Antibody Fv variants against a phosphopantetheine attachment site

A lone histidine sat in a loop between helices of the target, a phosphopantetheine attachment site from Actinomycetes. Every structure and outcome described here was computed rather than measured.

Target sequence: MTGMDVRTGDPGLREQVESLVVLATGRAVSVDDLRGCGGSLDVAGVNSIAYINLIEALDRQFHVVVDPERDAEALSQVDGIVGLIRSAGVVDGQDRT

Starting Fv: VH: QVQLQESGPGLVKPSETLSLTCTVSGFSGIILHMHWVRQAPGKGLEWLGVIYSDGSTEYNTPFTSRLTISVDTSKNQFSLKLSSVTAADTAVYYCARANFSAFDHWGQGTLVTVSS VL: EIVLTQSPDFQSVTPKEKVTITCRASQSVRDYLHWYQQKPDQSPKLLIKHATTLESGIPSRFSGSGSGTDFTLTINSLEAEDAATYYCQQRRGSLTTFGQGTKLEIK

In silico complex, binder last:
């Protein structure tokens, strides 16, 4: 399947998280790799340096500070990271149009 | 052992720029987040801002127009500049390292007095 | 901005008493709430991170509890050296805030 649709607005939060993970690895891990690994960052091969890059990007983009000693389980999963962002009460600028 | 040391002039005239340096020693890894915090005499702690490893910064809202935080990674030095100072900027200034969210290392602090 | 409000502002205390200091956040900070001790003319010292985790080298008479918006620092048997000002701090995002402080003095 070549993709079901092309969105004209901003990517959804899950897709934004996937993009941040890819960039944190210097693109050594792809979105397809993540999805093929069920959203598991560890199984997809994200290393400790990439985790640090990801944590910093989450802080900058979503204003969510993540401590891996506290949030290791959530941080290792795309859906877990989405949950961390939502539970921090991040208002996505309430992108009002 | 990580150690932080603030340095700079202890006296600054009103309307001038306060300039401080924080030197980091004993660190042999990635410096994640460095912060500046101040404390006016007899008052509480006030967060000023943070610099990230890529040189980007975030500042506390009242200071966004006056504050500049920078880093010289070759010297492991962080700088603070606060422009247009008044007597209200008299304080002890601390640099602090965050281990992700908590400030686990603090400099000894340096008193800066704003007086004519 | 997340406002942290401590209670009390000041307390005069007797050694061996149990002392309780509270910190209330204006919105949830989950467990990203930390406690510091500051003695006169000294830098703050981290006591407790993430609401409940005692920092290495801190005496076990200190403990923390709470999550979300309501947090408590407890000193179970106060010692004279615990006379200090105590601060809570949150860093849920890039903007961090401190409580206004609680000063403990020995009677």
């Amino acid at each position: 399947m070549t993709g079901m649709d092309v969105r004209t607005g901003d990517p959804g939060l899950r897709e934004q998280v996937e993009s941040l993970v890819v960039l944190a690895t210097g693109r050594a891990v792809s979105v397809d790799d993540l999805r093929g690994c069920g959203g598991s960052l560890d199984v997809a091969g994200v290393n400790s340096i990439a985790y640090i890059n990801l944590i910093e990007a989450l802080d900058r983009q979503f204003h969510v500070v993540v401590d891996p000693e506290r949030d290791a389980e959530a941080l290792s999963q795309v859906d877990g990271i989405v949950g961390l962002i939502r539970s921090a009460g991040v208002v996505d600028g309430q992108d009002r149009t | 052992q990580v150690q932080l040391q603030e340095s700079g002039p202890g006296l600054v005239k009103p309307s001038e720029t306060l300039s401080l340096t924080c030197t980091v020693s004993g660190f042999s890894g990635i410096i994640l987040h460095m912060h500046w915090v101040r404390q006016a005499p007899g008052k509480g702690l006030e967060w000023l801002g943070v610099i990230y490893s890529d040189g980007s910064t975030e500042y506390n809202t009242p200071f966004t127009s006056r504050l500049t935080i920078s880093v010289d990674t070759s010297k492991n030095q962080f700088s603070l500049k606060l422009s247009s100072v008044t007597a209200a900027d008299t304080a002890v200034y601390y640099c602090a390292r965050a281990n992700f969210s908590a400030f686990d290392h603090w400099g000894q602090g340096t008193l800066v007095t704003v007086s004519s | 901005e997340i406002v942290l409000t401590q209670s009390p502002d000041f307390q005069s205390v007797t050694p061996k008493e149990k002392v309780t200091i509270t910190c209330r956040a204006s919105q949830s900070v989950r467990d990203y709430l930390h406690w510091y001790q500051q003695k006169p003319d000294q830098s703050p010292k981290l006591l407790i991170k993430h609401a409940t985790t005692l920092e290495s080298g801190i005496p076990s008479r200190f403990s923390g509890s709470g999550s979300g918006t309501d947090f408590t620092l407890t000193i179970n048997s106060l010692e004279a050296e615990d006379a200090a000002t105590y601060y809570c701090q949150q860093r849920r995002g890039s903007l961090t805030t401190f409580g206004q402080g609680t000063k403990l003095e020995i009677k």

Residues were numbered sequentially along each chain, without an antibody numbering scheme. Each mutation was made in the incumbent, the best design up to that point. The starting Fv had no reliably predicted position on the target.

In trial 1, VL p.Arg92Leu seemed unfavorable to predicted binding. It replaced a positive charge in CDR-L3 with a hydrophobic side chain. Neither version docked convincingly, so no contact explained the result.

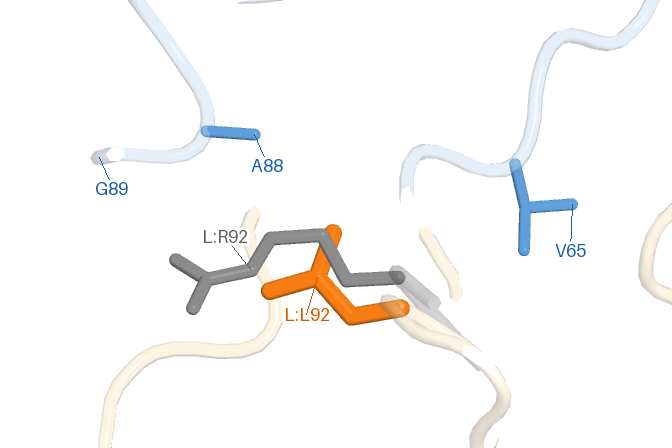
VL p.Arg92Leu, with the old side chain in gray, the new one in orange, and target Val65, Ala88 and Gly89 in blue. In every panel, a dashed line is a polar contact in that particular model; a bond that most other predictions lack is treated as absent in the text.

A quick pass on trial 2, VH p.Tyr52Val: it appeared to hurt modelled binding. CDR-H2 gave up an aromatic ring and its hydroxyl for a short, branched side chain. The docking remained uncertain.

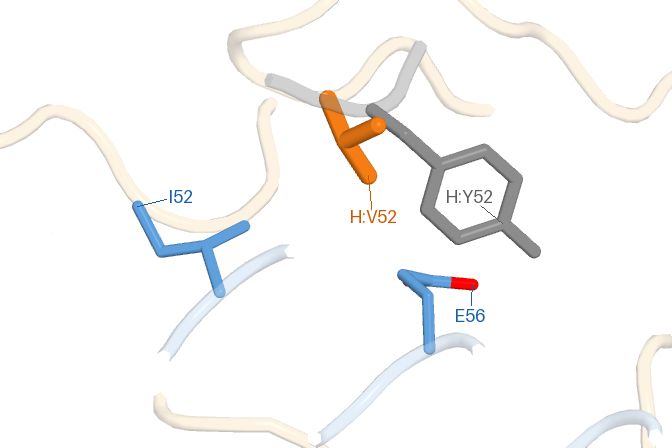
VH p.Tyr52Val with target Ile52 and Glu56, the old binder laid onto the new pose.

The entry for trial 3 was VL p.Tyr32Thr, and the computed verdict was an impaired binder. Threonine kept a hydroxyl in CDR-L1 but lacked tyrosine's ring and reach. No dependable pose showed whether either loss mattered.

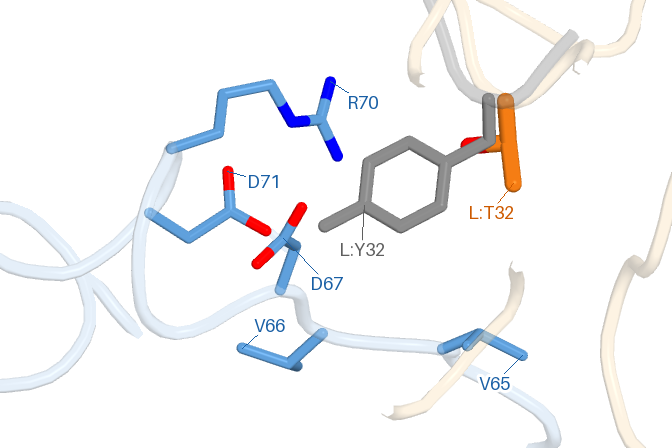
VL p.Tyr32Thr with target Val65, Val66, Asp67, Arg70 and Asp71.

Note on trial 4: VL p.Ser94Arg was expected to weaken the complex. A small polar residue in CDR-L3 became long and positively charged, and the Fv still could not be placed with confidence.

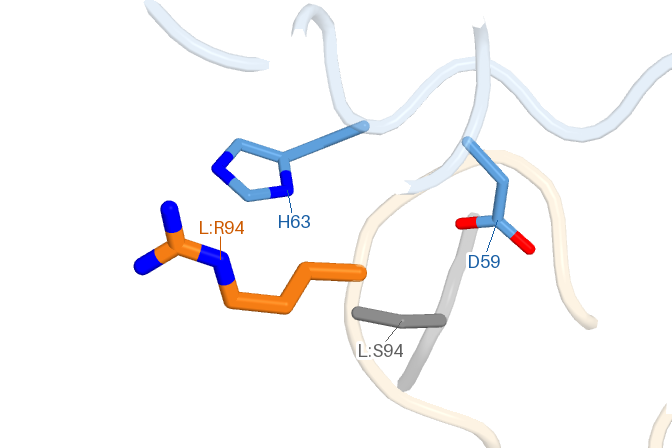
VL p.Ser94Arg with target Asp59 and His63.

It was VH p.Ser101Asn that trial 5 assessed, and its predicted binding was weaker than the incumbent's. A larger amide replaced a hydroxyl in CDR-H3, but neither model was firm enough to suggest a cause.

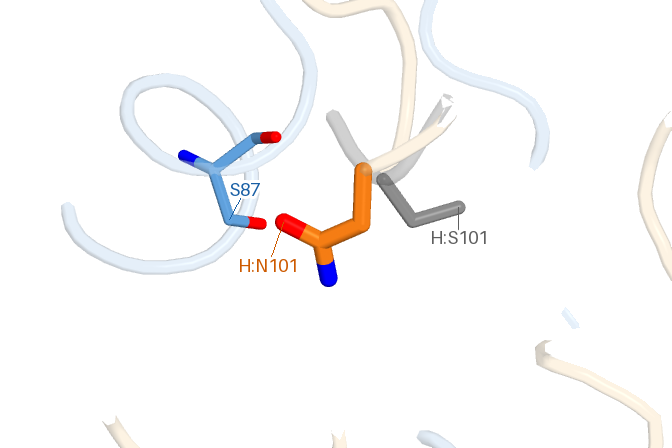
VH p.Ser101Asn with target Ser87, the old binder laid onto the new pose.

In trial 6, VL p.Asp31Asn left the modelled hold on the target looser. It removed a negative charge from CDR-L1 while nearly preserving shape. No partner could be assigned to either side chain.

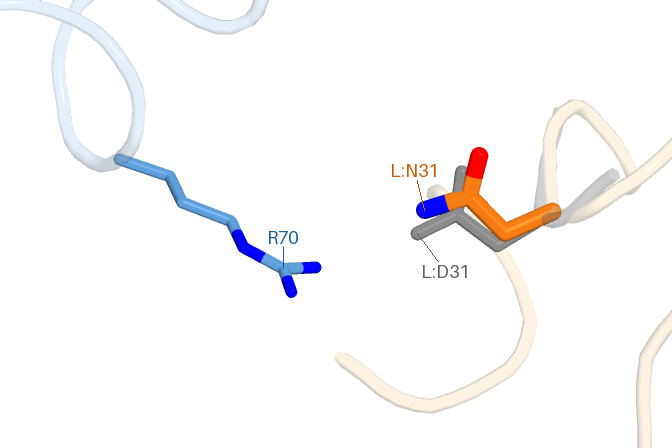
VL p.Asp31Asn with target Arg70, the old binder laid onto the new pose.

In trial 7, VL p.Thr52Phe seemed unfavorable to computed binding. It put a bulky aromatic ring into CDR-L2, again without a trustworthy pose. The starting Fv remained the incumbent.

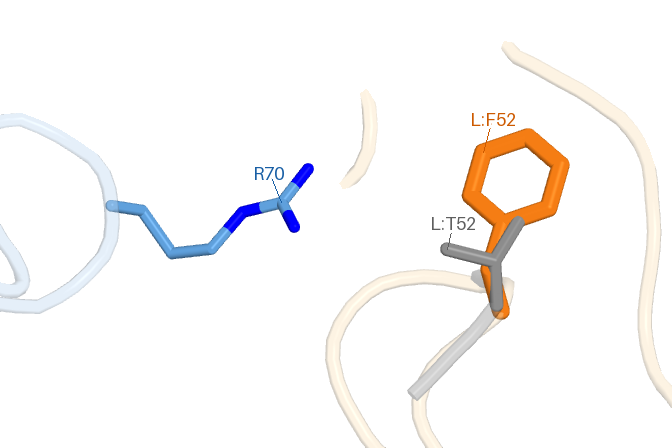
VL p.Thr52Phe with target Arg70.

A quick pass on trial 8, VL p.Gly93Arg: it appeared to help predicted binding greatly. The Fv now took up a defined pose, in which the new CDR-L3 arginine hydrogen-bonded to the backbone of target His63 and Ala88 and rested against Ala88. Glycine had offered no side chain, whereas arginine could carry hydrogen-bond donors out to exposed carbonyls. That reach, perhaps together with a less flexible loop, plausibly anchored the Fv. The mutation was carried forward.

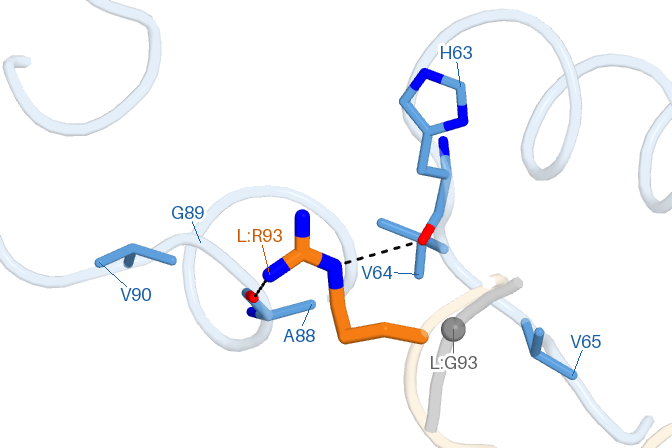
VL p.Gly93Arg with target His63, Val64, Val65, Ala88, Gly89 and Val90.

The entry for trial 9 was VL p.Arg92Leu, now beside VL Arg93, and the computed verdict was a greatly improved binder. VL Arg92 had formed a backbone-to-backbone hydrogen bond with target Val65, hydrogen-bonded to target Ser87 and lain against target Ala88. Leucine gave up only the Ser87 bond. Elsewhere, VH Tyr52 came against target Glu56, and VL Ser94 gained a hydrogen bond to the backbone of target His63.

Leucine probably suited the nonpolar alanine better and spared the loop two adjacent positive charges. The same mutation had lost in trial 1, so its benefit apparently depended on VL Arg93. This time it was kept.

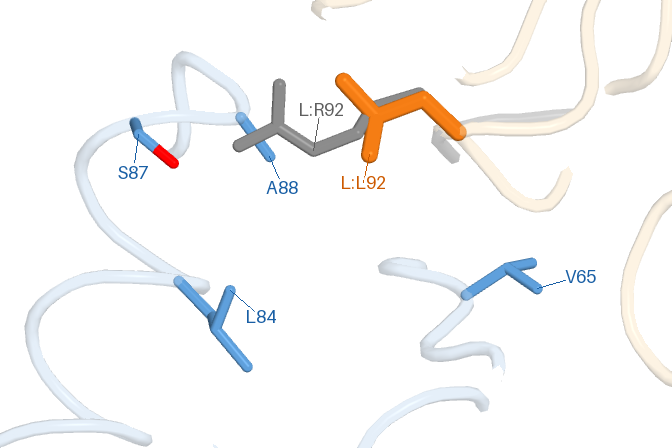
VL p.Arg92Leu with target Val65, Leu84, Ser87 and Ala88.

Note on trial 10: VH p.His33Arg was expected to weaken the complex. The CDR-H1 histidine had both hydrogen-bonded to and packed against target Glu56, while arginine only grazed Ile55, Glu56 and Asp59 on that target helix. VH Tyr52 shifted its packing from target Glu56 to Arg60, and VH Asp54 no longer sat near the like charge of target Glu56. That relief apparently did not repay the loss of histidine's compact fit. Histidine stayed.

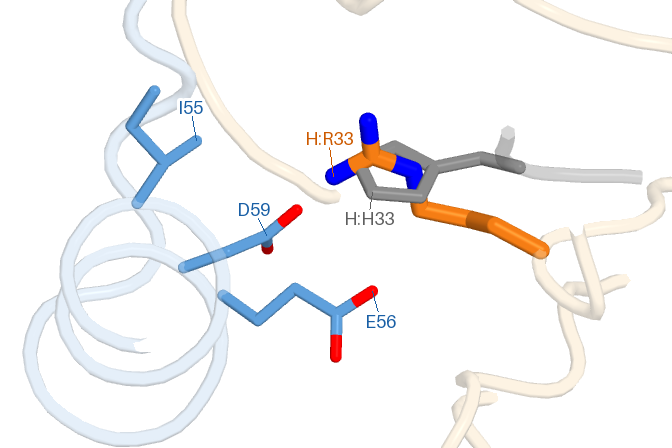
VH p.His33Arg with target Ile55, Glu56 and Asp59.

It was VL p.Thr53Ile that trial 11 assessed, and its predicted binding was about on par with the incumbent's. In CDR-L2, a hydrogen bond to target Arg70 gave way to packing against the same residue, while VL Asp31 lost its own packing there. VL Arg93 gained packing against target Ala88, and VL Ser94 a hydrogen bond to the backbone of target Asp59. The gains and losses seemed to cancel, and threonine was retained.

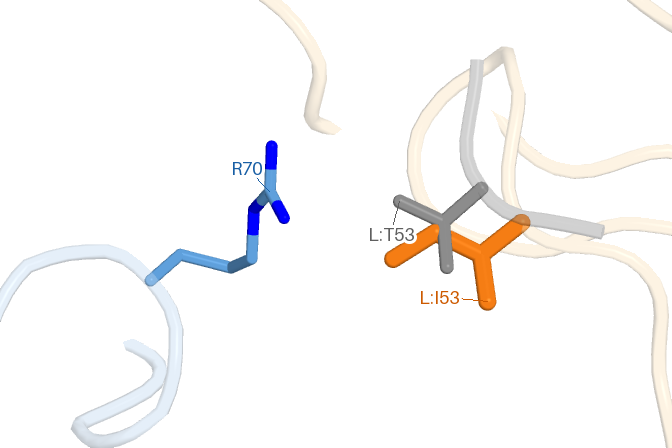
VL p.Thr53Ile with target Arg70.

In trial 12, VL p.Ser94Ile left the modelled hold far looser. Isoleucine preserved the main-chain hydrogen bond and packing with target His63, but lost serine's hydrogen bonds to target Asp59 and to the His63 backbone. A bulky hydrocarbon in place of the hydroxyl probably left those acceptors unsatisfied. Arginine had also lost here, although without a usable pose, which was consistent with a preference for a small polar residue. Serine stayed.

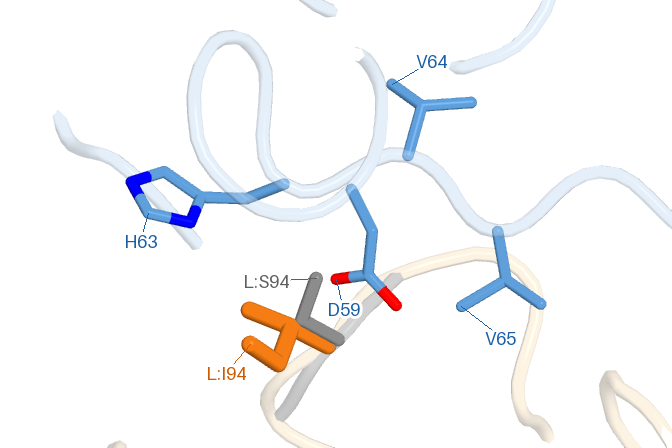
VL p.Ser94Ile with target Asp59, His63, Val64 and Val65.

In trial 13, VL p.Arg30Leu seemed strongly unfavorable to predicted binding. The CDR-L1 arginine had formed a salt bridge with target Asp71 and a hydrogen bond with target Ser87. Leucine's side chain could supply neither, and the model lost its reliable pose, suggesting that these polar links had helped orient the Fv. The mutation was dropped.

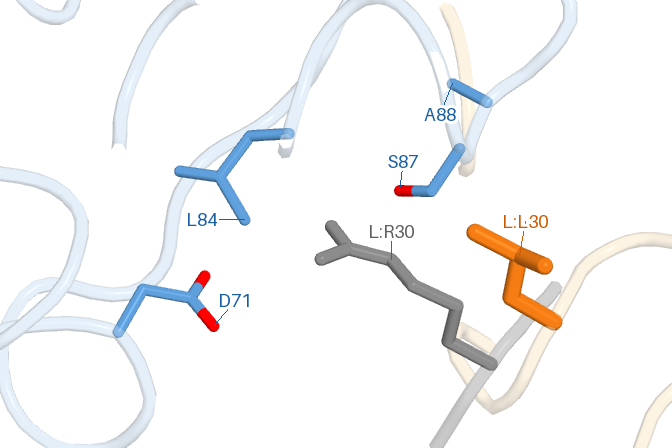
VL p.Arg30Leu with target Asp71, Leu84, Ser87 and Ala88.

A quick pass on trial 14, VH p.Glu58Asn: it appeared to help computed binding. The CDR-H2 glutamate had hydrogen-bonded to target His63, whereas asparagine merely brushed target Asp59, so direct contacts did not explain the gain. Removing a negative charge near an acidic stretch of the target may have eased repulsion. This variant became the incumbent.

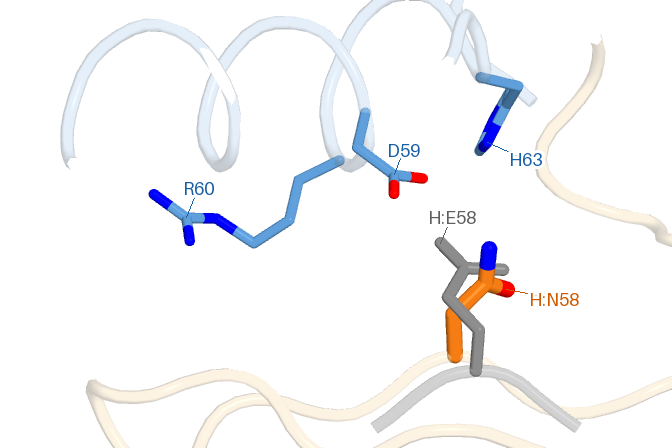
VH p.Glu58Asn with target Asp59, Arg60 and His63.

The entry for trial 15 was VL p.Leu92Gly, and the computed verdict was an impaired binder. The backbone bond with target Val65 survived, but the packing against target Ala88 disappeared. VL Arg93 and VL Ser94 each lost a hydrogen bond to the backbone of target His63, while VL Arg30 gained one to the backbone of target Val65. Leucine thus seemed both to cover a nonpolar spot and to steady its neighbors, and it was retained.

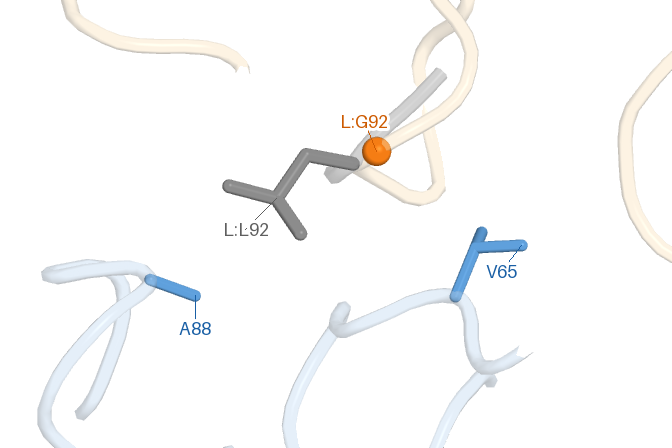
VL p.Leu92Gly with target Val65 and Ala88.

The best design overall was the trial 14 variant, carrying VL p.Gly93Arg, VL p.Arg92Leu and VH p.Glu58Asn. Its interface was confidently modelled, and its predicted binding was far better than that of the starting Fv.

Final Fv: VH: QVQLQESGPGLVKPSETLSLTCTVSGFSGIILHMHWVRQAPGKGLEWLGVIYSDGSTNYNTPFTSRLTISVDTSKNQFSLKLSSVTAADTAVYYCARANFSAFDHWGQGTLVTVSS VL: EIVLTQSPDFQSVTPKEKVTITCRASQSVRDYLHWYQQKPDQSPKLLIKHATTLESGIPSRFSGSGSGTDFTLTINSLEAEDAATYYCQQRLRSLTTFGQGTKLEIK

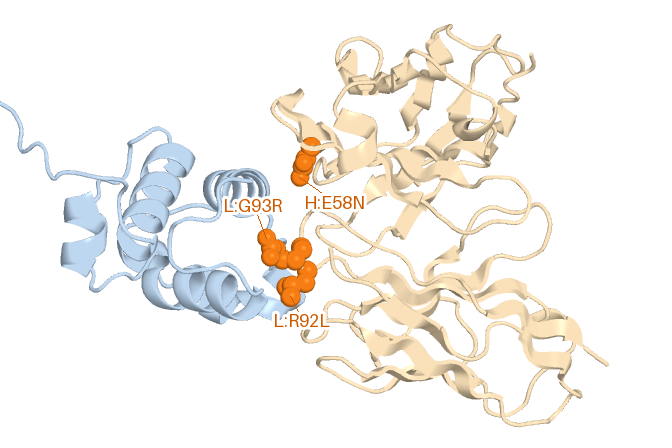
The final complex, with the target in pale blue, the binder in pale orange and the side chains that differ from the start as orange spheres.

The predictions favored a binder whose CDR-L3 paired backbone to backbone with target His63 and Val65. They preferred a long hydrogen-bond donor at VL 93, a hydrophobic side chain at VL 92 once that arginine was present, and a small hydroxyl at VL 94. In the final model, VL Arg93 reached the backbone of target Phe62 and His63 and formed a salt bridge with target Asp95.

Complementary charges surrounded this core: VL Arg30 met target Asp71, VL Arg91 met target Asp59, VL Lys49 met target Glu69, VL Asp31 met target Arg70, and VH Asp54 met target Arg60. Aromatic rings added packing, with VL Tyr32 along target Val65 to Asp67, VH Tyr52 against target Glu56 and Asp59, and VH Phe100 against target Ile55, Asp67 and Pro68. Of these surrounding residues, only VL Arg30 was mutated from a defined pose.

Along the target's acidic helix, the models favored a compact hydrogen-bonding histidine at VH 33 and a neutral amide at VH 58. They disfavored hydrophobic replacements at VL 30 and VL 94, glycine at VL 92 or VL 93, and arginine at VH 33, where an opposite charge seemed no substitute for a close fit.